A loop tyrosine, with several aspartates elsewhere in the same site, marked the binding surface of the target, a Knr4/Smi1-like domain-containing protein from Gimesia. The binder was a 112-residue nanobody. Every complex here was modelled, and every binding outcome was a prediction rather than a measurement.

Target sequence: MLSEYLLLSDQMRPGYSASLGSANVASEKEFLQEHKTLPDFFIRLYSEVEGTRAGIEDQSLMDFLPGYRLIHWAELRDCCETCHKILGIDGYYPFLANYSSDFYCWKDGAVYDVSHDCPTPTLIHHSVADFLKTICGCYTSGVYFLDEDGYLDYDFEQERLLAIKLNPQVDYWLEG

Starting nanobody: EVQLVESGGGLVQAGGSLRLSCVASGITYDLVAMAWYRQPPGNERDWVATIYRRYLYYADSVKGRFTVSRDNAKNTLYLQMNSLEPEDTATYYCWDIANFIWGQGTLVTVSS

Predicted structure:
């Protein structure tokens, strides 16, 4: 699922994919089995990586994409509770978190932005495949780059132009 | 041993201002991702503001009145609170997002 994205990430930030941790297959399967209601997306995701660790030594490796860390599986329950508080409904499953209380959520194969100050989720990708194509394209086109301190950053307008192309009929990208 | 210590809380009349400080000690890293939370009496801890690199985030209830900032030379996070309202009464905590470390809190009381 993540292999192309992690290769691109490692080219820019050596050691990034290693920083996400490798699943202990036996322990991860037992944890995921106790969470039987999780969509298959999460089973696949957390079979590949653990997520951004608390207490990471190199903070330039926190972002999965600019402004958002990959939620560690140990934090998933708390993040789901926060999303429920924001939306007042179930069915939106967070997998990225920023540094406030905003999330990228999975729902029925699509990807949504969930902002702490908006009770309505916003569609940003019709599918996980569109999401992965978009973020891989951001590396290959130079939309993602390192700032002068070595932190992952991005060109907002160039991201929007690329995302319009790769996510047809998604209004989020048309509205600046 | 990493510690976060808040200060600058106190009693203030509505419409007044306070500046909170959060000093980090025992750290070997820059304060890159830091937040302020508050816990009103008898309520849950609520997010207030975050500073992450060049990005600033604010809860709607404080936007335009509060300003978060950082002084890396002093390992200090600030919260400038203007136009205070009685609803801002709370214990204010700083939070190191990357390391999951809370400060001990500083009490702010806004009287009408």
């Amino acid at each position: 699922m993540l292999s192309e994205y992690l290769l691109l990430s490692d080219q820019m930030r050596p050691g990034y994919s290693a920083s996400l941790g490798s699943a202990n297959v036996a322990s991860e399967k037992e944890f995921l089995q106790e969470h039987k209601t999780l969509p298959d997306f999460f089973i696949r995701l957390y079979s590949e990586v653990e997520g951004t660790r608390a207490g990471i030594e190199d903070q330039s490796l926190m972002d999965f994409l600019p402004g958002y860390r990959l939620i560690h599986w140990a934090e998933l329950r708390d993040c789901c509770e926060t999303c429920h508080k924001i939306l007042g409904i179930d069915g939106y499953y967070p997998f990225l978190a920023n540094y406030s209380s905003d999330f990228y959520c999975w729902k029925d194969g699509a990807v949504y932005d969930v902002s702490h100050d908006c009770p309505t989720p916003t569609l940003i990708h019709h599918s996980v495949a569109d999401f992965l194509k978009t973020i891989c394209g951001c590396y290959t086109s130079g939309v993602y780059f390192l700032d002068e301190d070595g932190y992952l950053d991005y060109d907002f307008e160039q991201e929007r132009l690329l995302a319009i192309k790769l996510n047809p009929q998604v209004d989020y990208w048309l509205e600046g | 041993e990493v510690q976060l210590v808040e200060s600058g809380g106190g009693l203030v009349q509505a419409g007044g201002s306070l500046r909170l400080s959060c000093v980090a000690s025992g750290i070997t890293y820059d304060l890159v991702a830091m937040a302020w939370y508050r816990q009103p009496p008898g309520n849950e801890r609520d997010w207030v503001a975050t500073i992450y690199r060049r990005y600033l985030y604010y809860a709607d209830s404080v936007k335009g009145r509060f300003t978060v900032s950082r002084d890396n030379a002093k390992n200090t996070l600030y919260l400038q609170m203007n136009s205070l309202e009685p609803e801002d009464t709370a214990t204010y905590y700083c939070w190191d997002i990357a390391n999951f470390i809370w400060g001990q809190g500083t009490l702010v009381t806004v009287s009408s």

Numbering ran sequentially along each chain, not by an antibody scheme. At the start, that tyrosine, target Tyr99, lay against binder Thr50 and Tyr52 from CDR2 and Ile97 from CDR3. Binder Arg53 paired with target Asp147 and Asp153, and framework Trp47 rested on target Ser100 and His116. Each mutant was built on the working design, the best one so far.

## Mutant 1

With Y29L+F100Y, the binder was predicted to hold the target far more loosely. Binder Tyr29 had grazed target Gln59, and Phe100 had rested on target Ala54. The mutant could not be placed reliably, so its contacts offered no explanation. The starting design stayed.

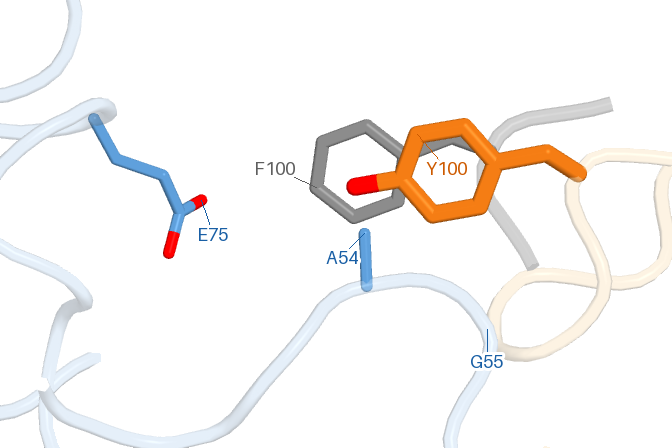
F100Y near target Ala54, Gly55 and Glu75, with the old side chain gray, the new one orange and target residues blue. Each close-up shows one of several predicted models, with close polar atoms joined by dashes; the discussion ignores those that don't recur across predictions.

## Mutant 2

With T50I+Y57R+F100S in place, the modelled binder fell far behind the working design and found no dependable position. Binder Thr50 had hydrogen-bonded to the backbone of target Tyr99, while Tyr57 and Phe100 had touched target Ser100 and Ala54, respectively. Isoleucine lacks threonine's hydroxyl, one possible cause among several.

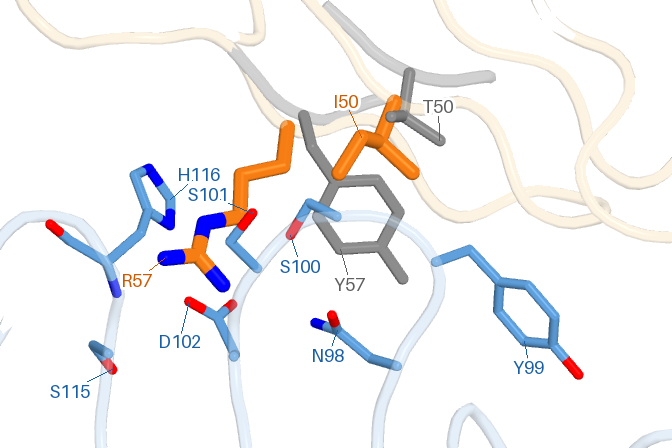
Y57R and T50I laid onto the earlier pose, near target Tyr99, Ser100 and His116.

## Mutant 3

In brief, the prediction for Y29S+A33P+F100L was much worse. Binder Ala33 had lightly touched target Gln59, Met62 and Tyr99, and no clear binding mode remained. Proline may have distorted CDR1, but the aromatic rings beside target Gln59 and Ala54 had also gone.

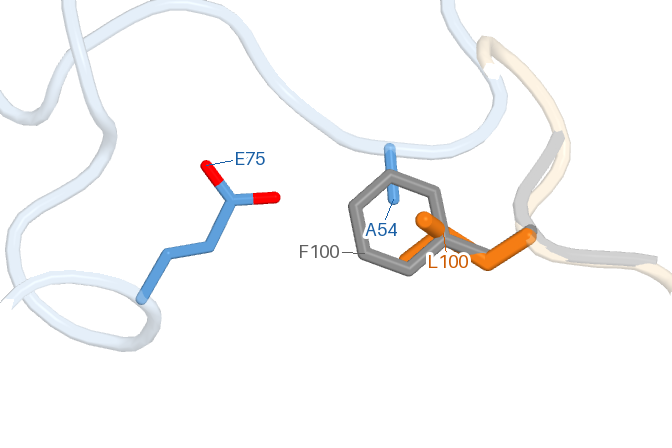
F100L laid onto the earlier pose, near target Ala54 and Glu75.

## Mutant 4

Against the working design, Y29S+Y55F+Y57Q lost heavily on predicted binding. It shortened binder residue 29, removed the Tyr55 hydroxyl that had bonded to target Asp153, and took the Tyr57 ring off target Ser100. The resulting complex was too uncertain to show which mattered.

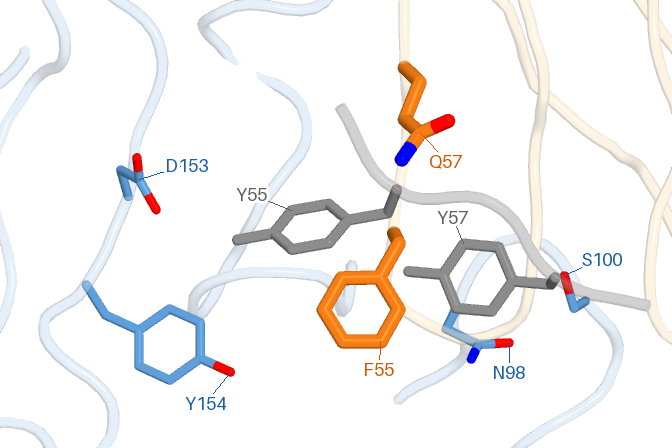
Y55F and Y57Q with target Asn98, Ser100, Asp153 and Tyr154.

## Mutant 5

In the A98F+F100R mutant, computed binding was about as strong as in the working design. Binder Phe98 kept alanine's backbone hydrogen bond to target Gly55 and extended its packing from Gln59 to Gly55 and Ile56. Binder Arg100 still lay on target Ala54 and added a salt bridge to Glu75. The extra contacts brought no net gain, and the pair was not kept.

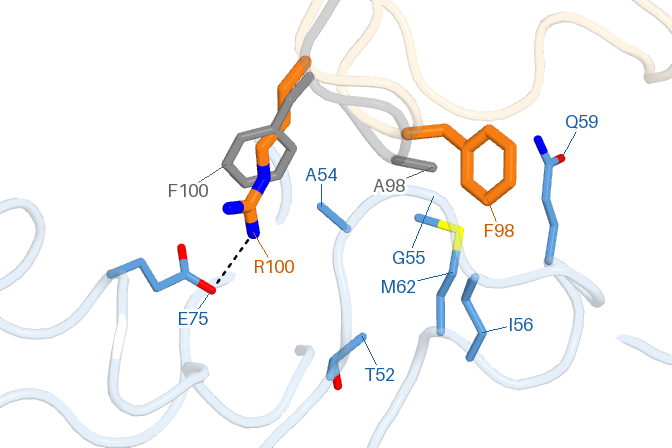
A98F and F100R with target Ala54, Gly55, Ile56, Gln59 and Glu75.

## Mutant 6

With Y29R+V32I+F100R, the binder was predicted to hold the target more tightly. Where tyrosine had only brushed target Gln59, binder Arg29 lay against it, bonded to the Ile56 backbone and paired with Glu57. Binder Ile32 kept valine's contacts with target Gln59 and Tyr151. Binder Arg100 reached target Glu75 and the Thr52 backbone, despite the nearby positive charge of target Arg69.

Elsewhere, binder Glu44 paired with target Lys85, while binder Arg53 lost its links to target Leu152 and Asp153. Matching arginines to glutamates plausibly helped, though no replacement was isolated. This became the working design.

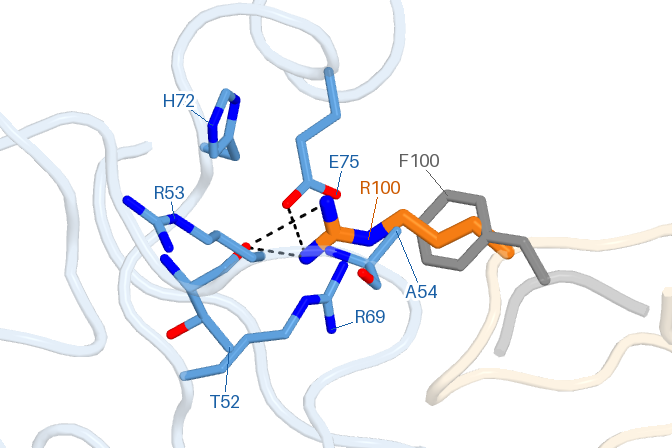
F100R with target Thr52, Ala54, Arg69 and Glu75.

## Mutant 7

With A98F in place, the modelled binder badly underperformed the working design and had no settled placement. Binder Ala98 had bonded to target Gly55 through its backbone and touched Met62. Phenylalanine had been tolerated in mutant 5, which lacked Arg29 and Ile32, so those residues may have left less room for the ring.

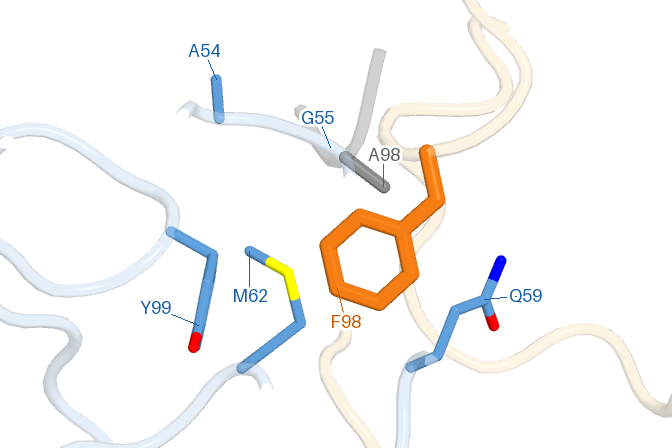
A98F with target Gly55, Gln59 and Met62.

## Mutant 8

In a word, the prediction for T50S+N99Y was better. Binder Ser50 kept the hydrogen bond to the backbone of target Tyr99 but gave up threonine's packing there. The binder's own new Tyr99 settled on target Gly55, which asparagine had only skimmed; glycine leaves its backbone accessible to a flat ring. Target Lys85 switched from binder Glu44 to Asp46 and the Arg45 backbone. Both replacements were carried forward, their separate shares unknown.

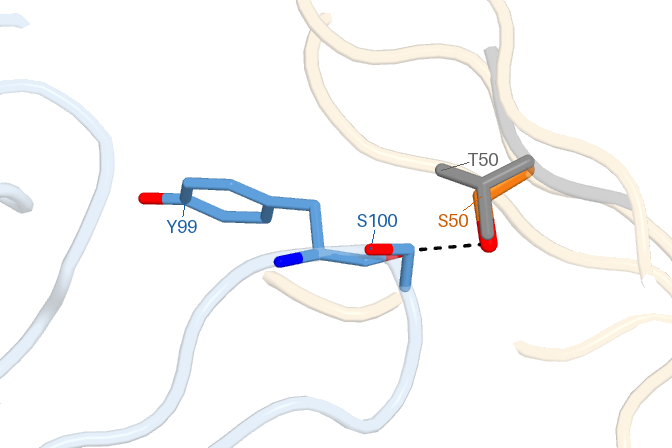
T50S with target Tyr99 and Ser100.

## Mutant 9

Against the working design, Y52S+Y55N+I97V was expected to lose by a wide margin. Binder Tyr52 had bonded to target Asp63 and, like Ile97, leaned on target Tyr99; Tyr55 had scarcely reached target Asp153. No trustworthy complex emerged, but smaller side chains may have left the target's tyrosine poorly covered.

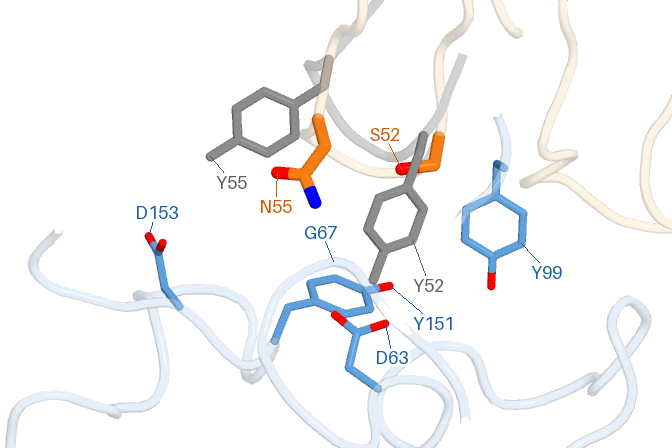
Y52S and Y55N with target Asp63, Tyr99 and Asp153.

## Mutant 10

In the S50V+Y57F mutant, computed binding was far weaker, and the placement uncertain. Each replacement removed a hydroxyl. That of binder Ser50 had bonded to the backbone of target Tyr99, whereas Tyr57 had simply rested on target Ser100. Together with mutant 2, this suggested a need for the hydroxyl at 50, although both mutants also changed position 57.

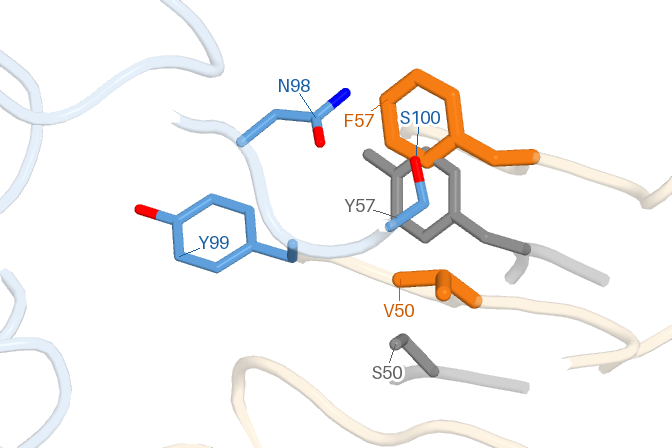
S50V and Y57F with target Asn98, Tyr99 and Ser100.

## Mutant 11

With R29N+R54N+A98R, the binder was predicted to attach much more loosely, in no well-defined orientation. Binder Arg29 had bonded to the backbone of target Glu57, and Arg54 had paired with target Asp147 and Asp153. Losing those charges could have hurt, as could crowding where binder Ala98 had met target Met62.

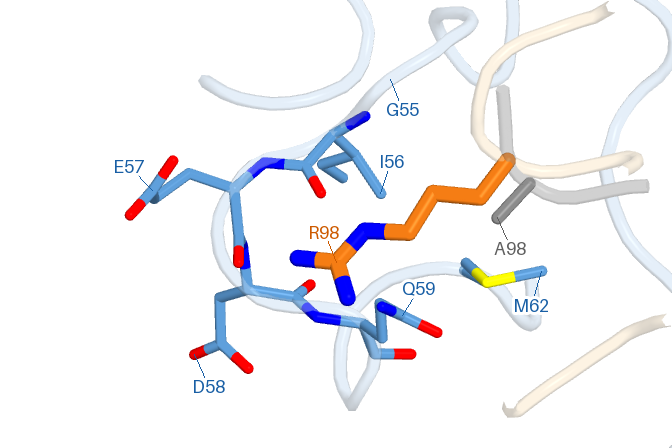
A98R laid onto the earlier pose, near target Gly55, Gln59 and Met62.

## Mutant 12

With Y52E in place, the modelled binder trailed the working design by a long way and could not be positioned with confidence. Binder Tyr52 had offered a hydroxyl to target Asp63 and a ring to target Tyr99. Glutamate probably sacrificed that packing while also repelling the aspartate.

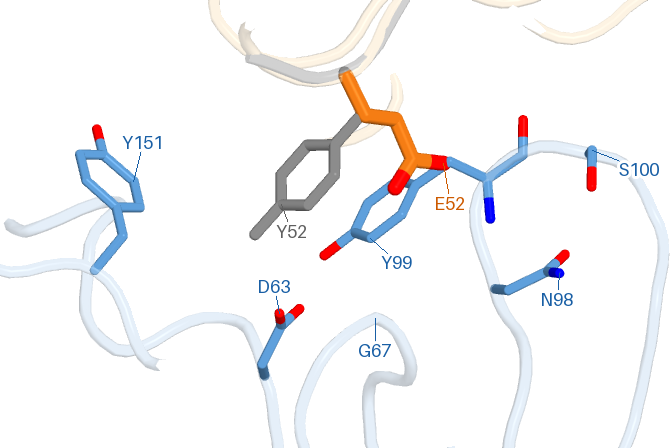
Y52E laid onto the earlier pose, near target Asp63 and Tyr99.

## Mutant 13

In a word, the prediction for Y58T was neutral. Binder Tyr58 had only grazed target His116, and threonine made no lasting contact, as would suit a peripheral position. The working design kept tyrosine.

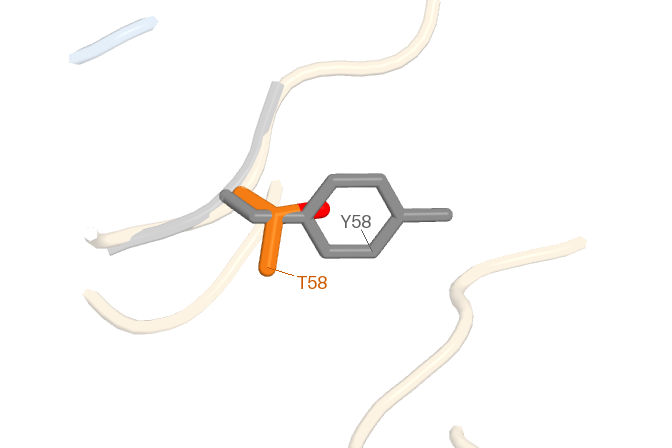
Y58T, with no target residue close enough to be drawn.

## Mutant 14

Against the working design, I97F won on predicted binding. Binder Ile97 had touched target Tyr99; phenylalanine kept that contact and also reached target Arg69. An aromatic face can suit both a tyrosine ring and an arginine's flat, charged tip, which may explain the gain. Target Gln59 also gained a hydrogen bond to the binder's Ile32 backbone and contact with Ala98. Phe97 was carried forward.

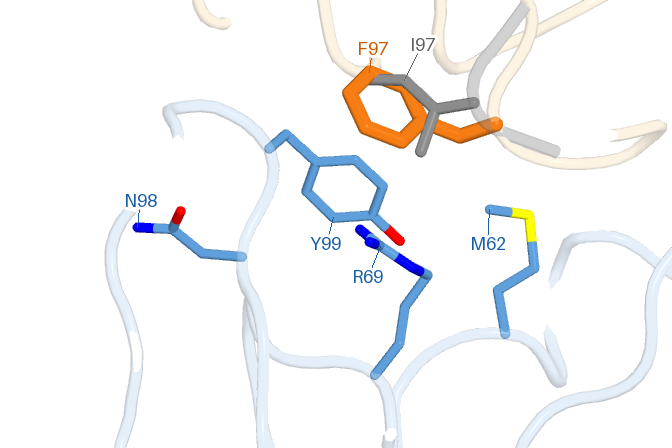
I97F with target Met62, Arg69 and Tyr99.

## Mutant 15

In the I32T mutant, computed binding roughly equalled that of the working design. Binder Thr32 kept the backbone bond to target Gln59 and the contact with Tyr151, but traded packing on Gln59 for a side-chain hydrogen bond. Binder Ala98 lost touch with target Met62. The changes apparently balanced, and Ile32 stayed.

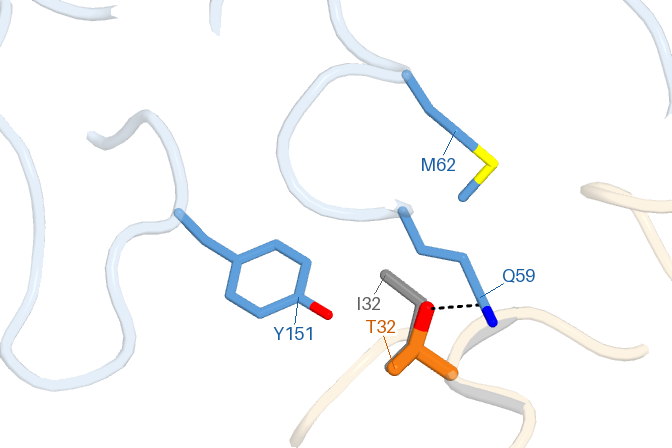
I32T with target Gln59, Met62 and Tyr151.

## Mutant 16

With A33F, the binder was predicted to grip the target far less tightly. Binder Phe33 kept alanine's contact with target Tyr99 and added Met62. However, binder Ile32 lost target Tyr151 and its backbone bond to Gln59, and Arg29 moved from the target backbone at Glu57 to Gly55 and Ile56. The bulky ring seemed to gain contact by displacing CDR1.

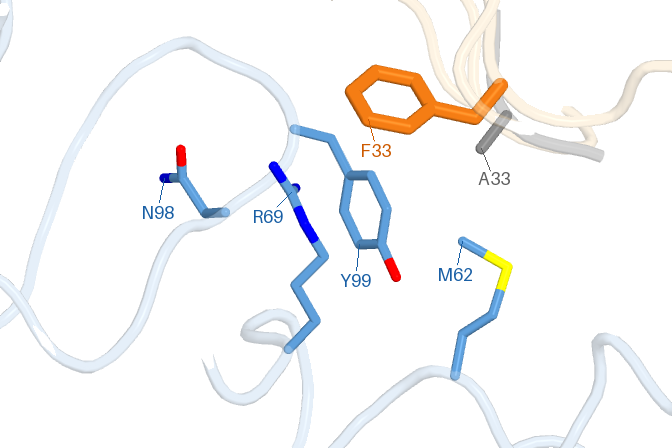
A33F with target Met62, Arg69 and Tyr99.

## Mutant 17

With I32V+S50T+F97I in place, the modelled binder fell far short of the working design. All three restored starting residues. Binder Thr50 regained its packing on target Tyr99, but Ile97 no longer reached target Arg69, and binder residues 30 and 32 lost their backbone bonds to target Gln59. This agreed with mutant 14, without assigning the whole loss to position 97.

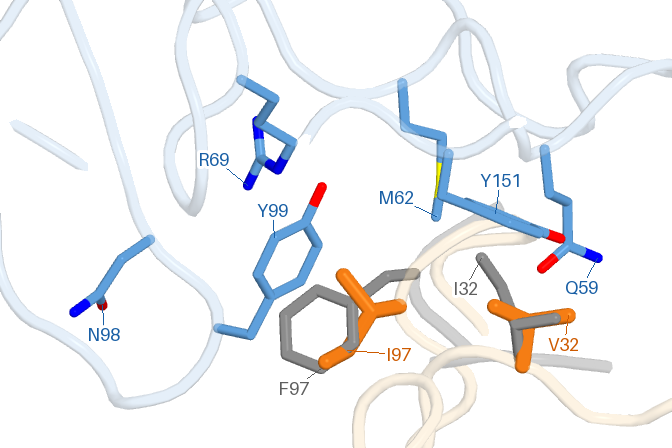
I32V and F97I with target Gln59, Arg69, Tyr99 and Tyr151.

## Mutant 18

In a word, the prediction for Y52M+R100S was worse. Binder Met52 still touched target Tyr99, and binder Ser100 still touched target Ala54. Gone were the hydrogen bonds to target Asp63 and Thr52 and the salt bridge to Glu75. Packing apparently could not replace those polar links, and the pair was dropped.

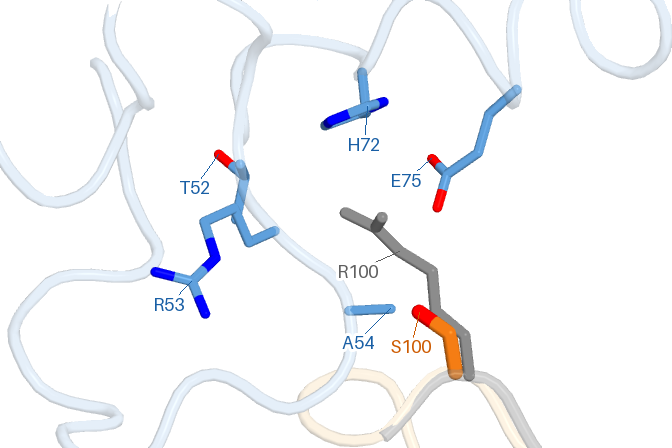
R100S with target Thr52, Ala54 and Glu75.

## The resulting design

Mutant 14 was the best overall. It carried Y29R+V32I+T50S+I97F+N99Y+F100R and was predicted to bind far better than the start, with a confidently modelled interface.

Final sequence: EVQLVESGGGLVQAGGSLRLSCVASGITRDLIAMAWYRQPPGNERDWVASIYRRYLYYADSVKGRFTVSRDNAKNTLYLQMNSLEPEDTATYYCWDFAYRIWGQGTLVTVSS

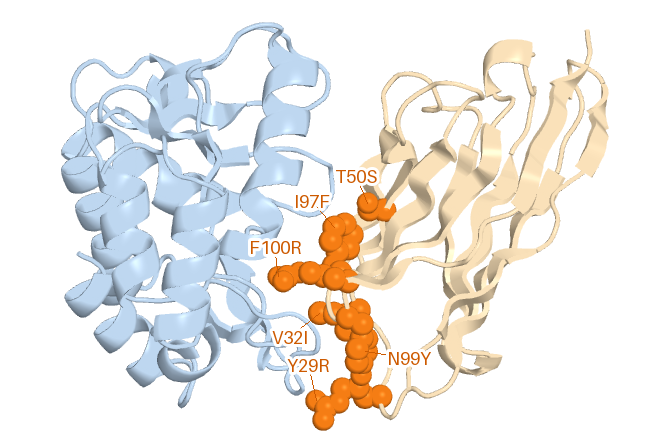
The whole final complex, target pale blue and binder pale orange, with side chains that differ from the start as orange spheres.

The predictions favored a close fit around target Tyr99: binder Ala33, a small hydroxyl-bearing residue at 50, Tyr52 reaching target Asp63, and Phe97 reaching target Arg69. Only Phe97 was shown to be a gain on its own. The favored design also set binder arginines 29, 53 and 100 against the target's Glu57 backbone, Asp147 and Asp153, and Glu75, respectively. Binder Trp47 and Tyr57 covered target Ser100, and binder Tyr99 covered target Gly55. Threonine was tolerated at binder positions 32 and 58.

On the binder, the predictions argued against negative charge at 52, a bulky ring at 33, and bulk at 98 once Arg29 and Ile32 were present. Less certainly, because the replacements came in groups, they also disfavored losing the hydroxyl at 50, the tyrosine at 57, or the arginines facing the target's acidic residues.